The binder covered a largely helical surface of a GSKIP domain-containing protein from Pancrustacea, where aromatic and aliphatic side chains lie among charged and polar ones. The starting design was a 124-residue nanobody (VHH).

Target sequence: MSCEEEKVLCKEQWRSEANAVIQDVSSGLLSAAVSEVLEITDGGIYINVSTLEGNKYCIELSPNGFAIVGNGFDVRDLKEKQYFETPYSLLDSLSPMYRENFYKQLSSKLEEVQKQRD

Starting design: QVQLQESGGGLVQAGGSLRLSCAASEHTDGIFLMGWFRQAPGKEREFVAAIVWSVGWTYYADSVKGRFTISRDNAKRTQYLQMSSLKPEDTAVYYCAALEESNIHRISPETLYWGQGTQVTVSS

This is the structural model for those sequences.
Amino acid sequence: MSCEEEKVLCKEQWRSEANAVIQDVSSGLLSAAVSEVLEITDGGIYINVSTLEGNKYCIELSPNGFAIVGNGFDVRDLKEKQYFETPYSLLDSLSPMYRENFYKQLSSKLEEVQKQRD
Amino acid sequence: QVQLQESGGGLVQAGGSLRLSCAASEHTDGIFLMGWFRQAPGKEREFVAAIVWSVGWTYYADSVKGRFTISRDNAKRTQYLQMSSLKPEDTAVYYCAALEESNIHRISPETLYWGQGTQVTVSS
């Protein structure tokens, strides 16, 4: 491991990155949380999500981006990975309700800007 | 600080078309969304269109749906508003706006970066 002196910092960096992603996407999901089962490494971290449709997935966050690794929490049962550059594009591929909910919330906020004094 | 430069405004007859452009003049990482607002004389500023930068998702006010198209060029950090089937009621100053990712949960006039505006005038 090339960051022996920084092992805690590498894991803390991945956990911090994952928590920021979770905060950004949670309003469009039933749940999102860092996996407590799959080990955090300097090469990435795993996030369990439950979509508004009720489907569960395990997502890998790594230097290569975001990938679906499992059709359930805490599992890596998918043999091939498709990488997405953003969590939004990955979630759009899995959850039509994610994009619709995100659209409604964002549109509402943008319309509220137009009502404020300039 | 992100600085925004608009271009493409002008005078056009009803039914015509214009294309507005807005580029970030200082390169800033982490732009989440860019878009357009407009303000006619004596009216409140109103939302027109927006695009989420990383995924290209687009949003439109009801008054412009089907007539306006927003798009982006990631390499140039430039967004475009193609306005078609223009009407006199589209006459306004059009302002480019941008939002940083750090402000995704706090969208307001104060958290948006604003351009100086470009006049669009649609005559009958």
């Amino acid at each position: 491991m090339s960051c022996e002196e920084e092992k805690v910092l590498c894991k803390e960096q991945w956990r911090s990155e994952a928590n920021a992603v979770i905060q950004d996407v949670s309003s469009g999901l039933l749940s999102a949380a860092v996996s407590e089962v799959l080990e955090i490494t300097d090469g990435g971290i795993y996030i369990n999500v439950s979509t508004l449709e009720g489907n569960k997935y395990c997502i890998e966050l790594s230097p290569n981006g975001f990938a679906i690794v499992g059709n359930g929490f805490d599992v890596r049962d998918l043999k091939e990975k498709q990488y997405f550059e953003t969590p939004y594009s990955l979630l759009d591929s899995l959850s039509p309700m994610y994009r619709e909910n995100f659209y409604k919330q964002l549109s509402s906020k943008l319309e509220e800007v137009q009502k404020q004094r300039d | 600080q992100v600085q925004l430069q608009e271009s493409g405004g002008g005078l056009v007859q009803a039914g015509g078309s214009l294309r507005l452009s807005c580029a970030a003049s200082e390169h800033t990482d982490g732009i989440f969304l860019m878009g357009w607002f407009r303000q006619a004389p004596g009216k409140e500023r109103e939302f027109v269109a927006a695009i989420v930068w990383s995924v290209g998702w687009t949003y439109y006010a009801d008054s412009v749906k089907g007539r306006f198209t927003i798009s982006r060029d990631n390499a140039k950090r430039t967004q475009y508003l193609q306005m078609s089937s223009l009407k006199p009621e589209d006459t306004a100053v059009y302002y480019c706006a941008a939002l940083e990712e750090s402000n995704i949960h706090r969208i307001s006039p104060e958290t948006l970066y604003w351009g100086q505006g470009t006049q669009v005038t649609v005559s009958s």

Residues are numbered sequentially along each chain, not by an antibody scheme. All structures and outcomes here were computed, so they are plausible predictions that no experiment has checked.

Trial 1 introduced Y59R in CDR2 and I107G in CDR3, and computed binding went down sharply. Binder Y59 had rested against target Y103 and L106, and binder I107 against target K109 and L110. The model could not place the variant reliably, so its contacts are unknown, although both substitutions probably removed useful nonpolar surface. The starting design remained the running best.

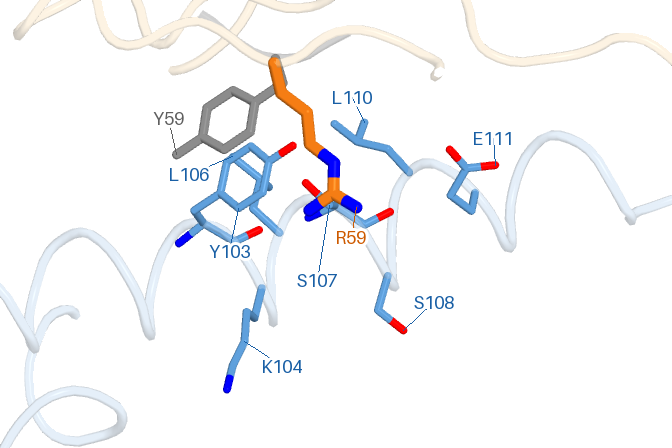
Y59R is overlaid on the earlier pose near target Y103, L106 and L110, with the old side chain gray, the new one orange and target residues blue. Each close-up shows one of several predicted models, with close polar atoms joined by dashes; only those that persist from model to model count as bonds in the text.

Trial 2 paired H105L with P109Y in CDR3 and was predicted to strengthen binding. Binder H105 had hydrogen-bonded to target D24; the leucine instead lay against target Q105 and made a backbone hydrogen bond to target K109. The tyrosine kept the proline's contact with target V113, though not with Q116. Binder S102 took over the bond to D24, and binder V52 and Y59 gained contact with target F102. This broader packing may explain the gain, but neither substitution was isolated. Both were carried forward.

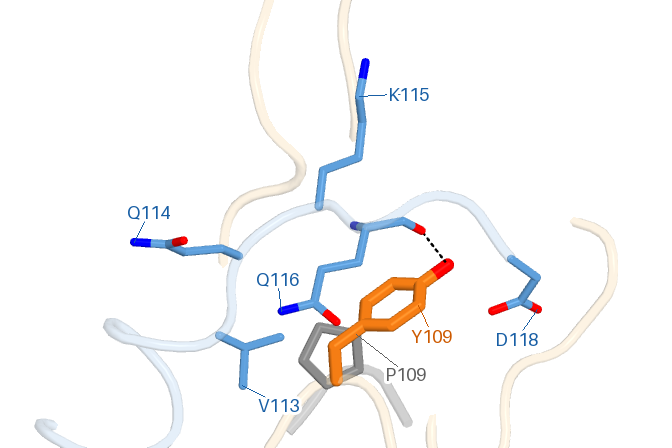
P109Y is shown beside target V113, Q114, K115 and Q116.

In trial 3, S54G and L105D made the design much less likely to bind, by the model. Binder S54 in CDR2 had only grazed the target, as did the glycine. The aspartate lost the leucine's packing and backbone bond, and the contacts recently gained by binder V52, Y59 and S102 disappeared. A carboxylate near target D24 may have been unfavorable. Neither substitution was kept.

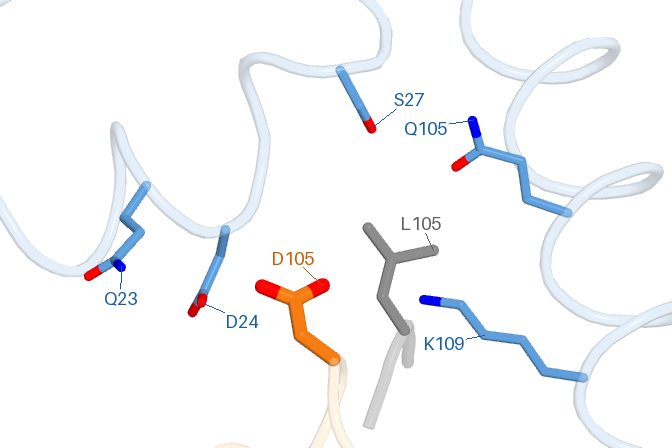
L105D is shown with target Q23, D24, Q105 and K109.

With L99T and S102R in CDR3, computed binding went up in trial 4. Binder position 99 had no consistent target contact before or after. At position 102, the serine's hydrogen bond to target D24 became a salt bridge, while binder I107 loosened from target K109. Pairing a long, positive side chain with the acidic residue is the likelier explanation, though an indirect effect of L99T cannot be excluded. This variant became the running best.

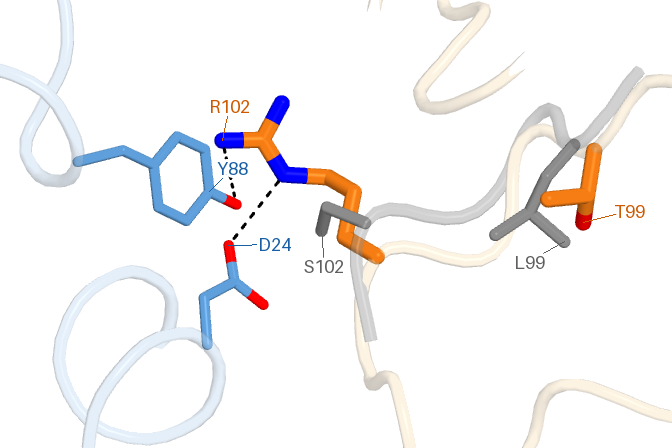
S102R and L99T are shown with target D24 and Y88.

Trial 5 combined W57Y with Y109L and was predicted to weaken binding greatly. Binder W57 in CDR2 had spanned target Y88, D92, R99 and F102, and binder Y109 had covered target V113. No dependable pose emerged for the variant. The smaller side chains may have been unable to cover the same surfaces, and the pair was dropped.

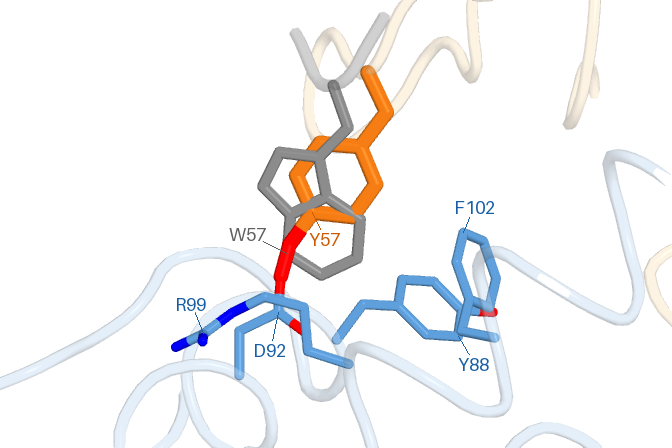
W57Y is shown among target Y88, D92, R99 and F102.

R102A and I107L, in trial 6, lowered computed binding. The alanine could not maintain the salt bridge to target D24. The leucine settled against target K109 and L110, which the isoleucine had only brushed, and binder L105 reached target S27. The added packing apparently did not make up for the lost charge pair, so the running best stood.

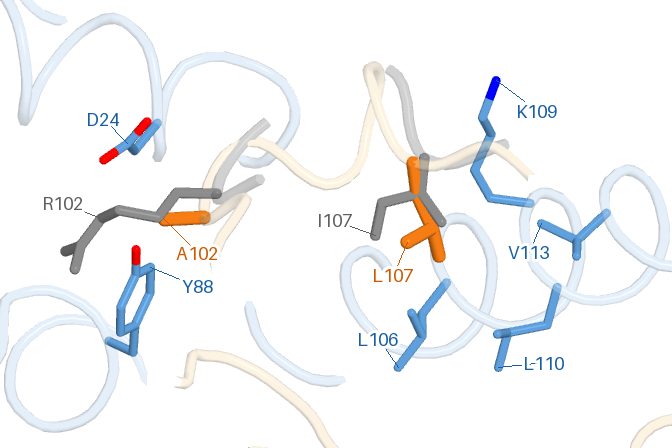
I107L and R102A are shown with target D24, L106, K109 and L110.

Trial 7 made the CDR3 substitutions I104R and E110F, and computed binding fell steeply. Binder I104 had nestled against target F102, Q105 and L106, whereas the arginine merely skimmed target D24. The phenylalanine, replacing a peripheral glutamate, met target L106 and K109 in a shifted pose that lacked both the salt bridge from binder R102 and the backbone bond from binder L105. A charge probably suited this mostly nonpolar patch poorly, although either substitution could have moved the binder. Both were discarded.

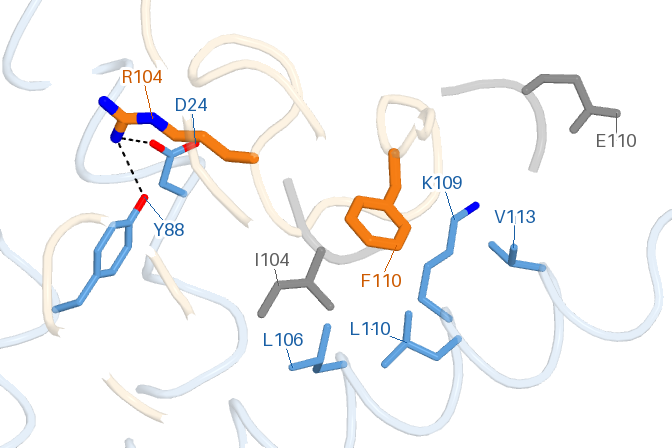
I104R and E110F are shown near target D24, L106 and K109, with the old binder overlaid on the new pose.

By the model, W57Y with I104W in trial 8 was far less likely to bind. The tyrosine retained target D92 and R99, hydrogen-bonding to the latter, but lost the rings of target Y88 and F102. The new tryptophan exchanged target L106 for K109 and hydrogen-bonded to target Q105. Binder F32, V52 and Y59 also lost packing against Y88 or F102, suggesting that new hydrogen bonds were a poor trade for covering these two aromatics. The running best was unchanged.

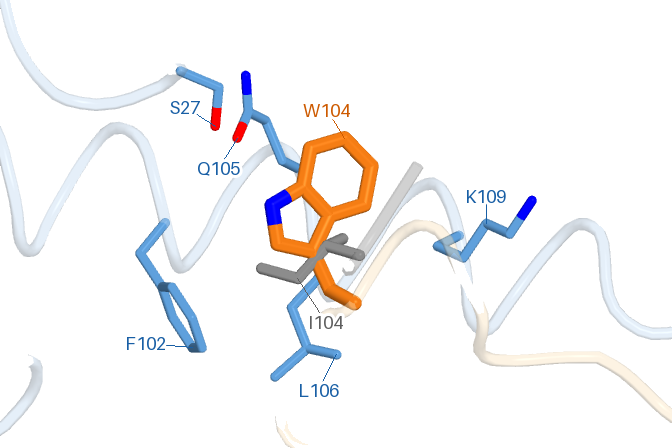
I104W is shown against target F102, Q105, L106 and K109.

Trial 9, with V55D and I107L, was predicted to weaken binding substantially. Binder V55 in CDR2 had sat loosely by target T86, Y88 and S89. In a shifted pose, the aspartate formed a salt bridge with target R99 and a hydrogen bond with Y103, and the leucine again met target K109 and L110. However, binder F32 and W57 came off target Y88, and binder V52 off target F102. Lost aromatic packing again seemed to outweigh polar gains, and the variant was set aside.

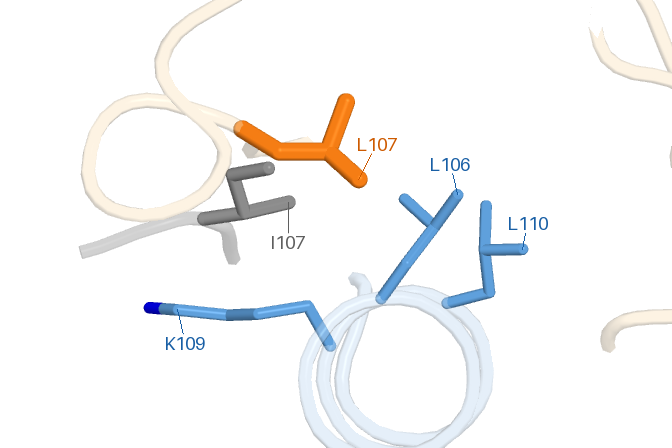
I107L is shown beside target L106, K109 and L110.

Computed binding went far down in trial 10, which introduced L33F in CDR1 and I107W. The phenylalanine added target L110 to the leucine's contact with L106, and the tryptophan pressed against target L106, K109 and L110, where the isoleucine had made only light contact. These contacts do not explain the decline, though crowding is possible. Neither substitution was retained.

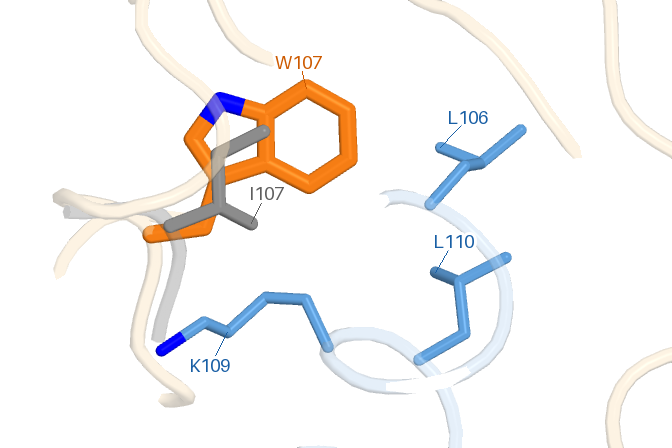
I107W is shown beside target L106, K109 and L110.

Trial 11 placed A50F and S54D in CDR2 and left computed binding about the same. Both turned marginal contacts into closer ones, the phenylalanine with target L110 and the aspartate with target T86. Among other gains, binder framework residue R45 formed a salt bridge with target D118, but binder Y59 lost target F102 and L106. The gains and losses may have cancelled, and the running best stayed.

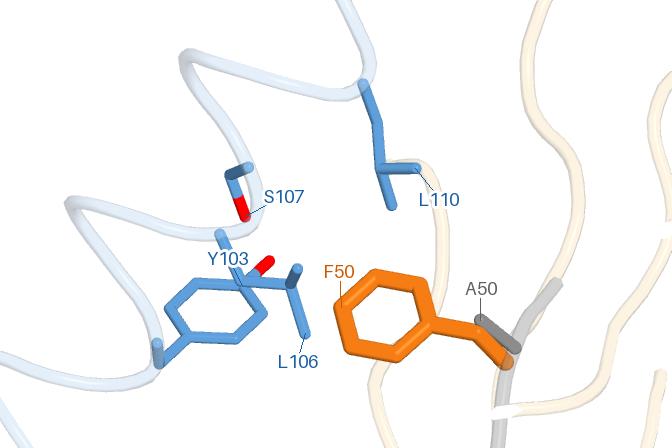
A50F is shown with target Y103, L106, S107 and L110.

In trial 12, S54Q and W57E were predicted to weaken binding severely. Binder position 54 remained at the fringe, near target T86. The glutamate gave up the tryptophan's broad packing and put a negative charge close to target D92, a likely source of repulsion. Binder R102 also lost its salt bridge to target D24. The pair was rejected.

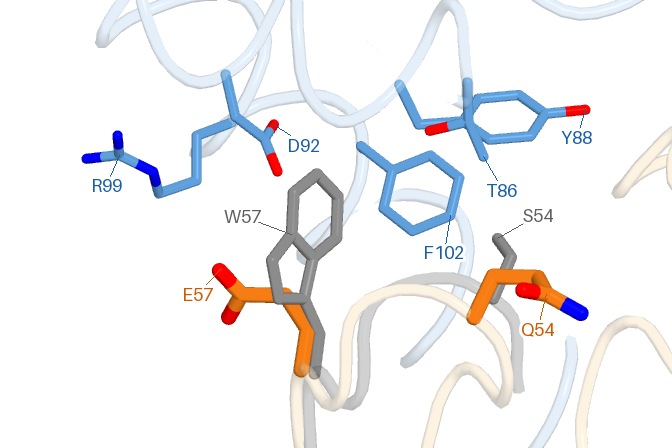
W57E and S54Q are shown with target T86, Y88, D92, R99 and F102.

F32Y and Y59T left the trial 13 design much less likely to bind, by the model. Binder F32 in CDR1 had leaned on target Y88 and F102, which the more polar tyrosine scarcely reached. The threonine kept target L106 and hydrogen-bonded to S107 but lost target F102 and Y103, presumably being too short. Both sites thus surrendered aromatic contacts, and neither substitution was kept.

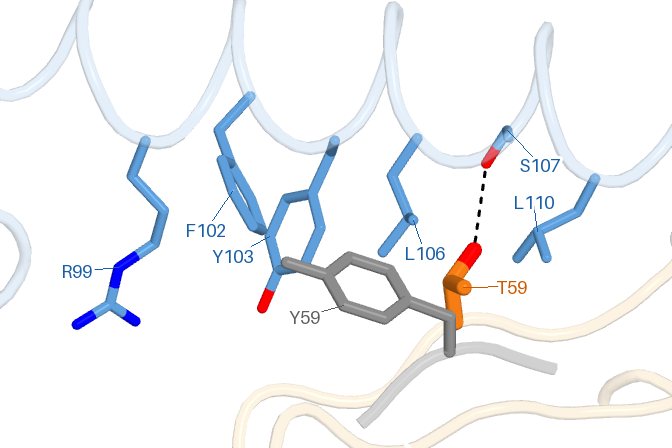
Y59T is shown with target F102, Y103, L106 and S107.

Trial 14 tested S108G and E110R in CDR3, with essentially no change in computed binding. The glycine, like the serine, lightly touched target V113 and Q116. The glutamate had just reached target Q116 and R117, and the arginine found no lasting partner. Both positions appeared peripheral, and the running best was retained.

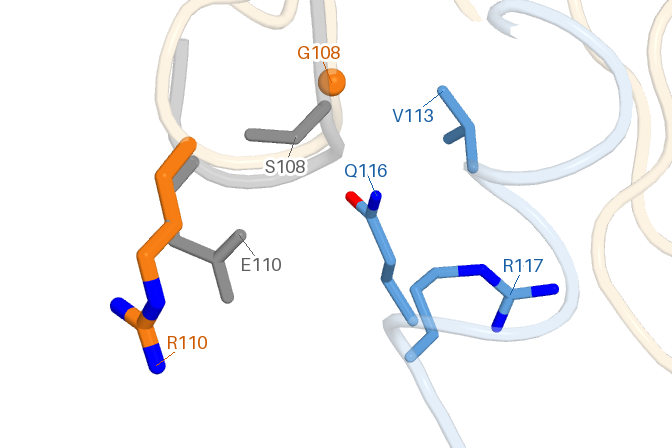
S108G and E110R are shown near target V113, Q116 and R117.

Trial 15 brought W53V and Y59F into CDR2, and computed binding went up. Binder position 53 made no persistent target contact in either form, and the phenylalanine met the same target F102, Y103 and L106 as the tyrosine. Binder L105 picked up packing with target S27 and Q105, while binder I104 released Q105. Removing a hydroxyl may have suited the nonpolar patch, but the contacts do not establish which substitution helped. Both were carried forward.

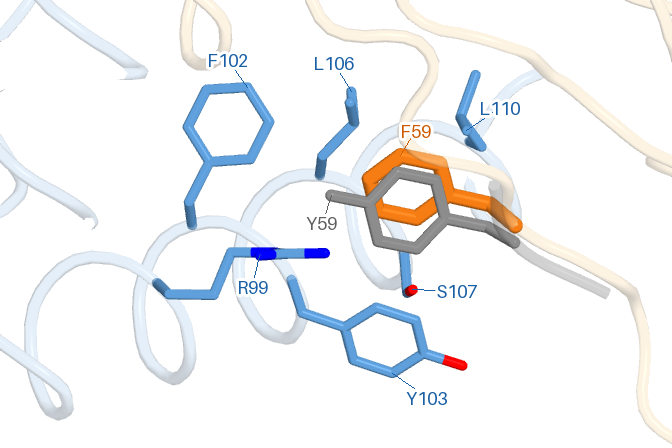
Y59F is shown against target F102, Y103 and L106.

The trial 15 variant was the overall best, carrying W53V, Y59F, L99T, S102R, H105L and P109Y. Its interface was modelled with confidence, and its predicted binding was far better than that of the starting design.

Final design: QVQLQESGGGLVQAGGSLRLSCAASEHTDGIFLMGWFRQAPGKEREFVAAIVVSVGWTFYADSVKGRFTISRDNAKRTQYLQMSSLKPEDTAVYYCAATEERNILRISYETLYWGQGTQVTVSS

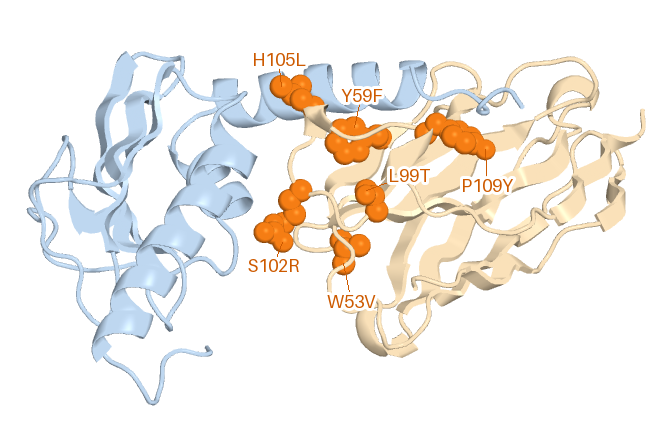
The final complex is shown with the target pale blue, the binder pale orange and the side chains that differ from the start as orange spheres.

For this target, the predictions favor a nonpolar core over target Y88, F102, Y103 and L106, supplied by aromatic binder residues F32, W57 and F59 and aliphatic L33, V52 and I104. Further along, binder F47 covers target L110 and E111, and binder F37, Y109, L112 and W114 surround target V113. At the edge, they favor arginine at binder position 102, opposite target D24, and leucine at 105. Because substitutions came in pairs, the cautions are inferences: avoid shrinking binder W57, removing the ring at 59, placing charges at 55, 57, 59, 104 or 105, or replacing I107. New polar bonds were consistently disfavored when they came at the expense of packing on both target Y88 and F102.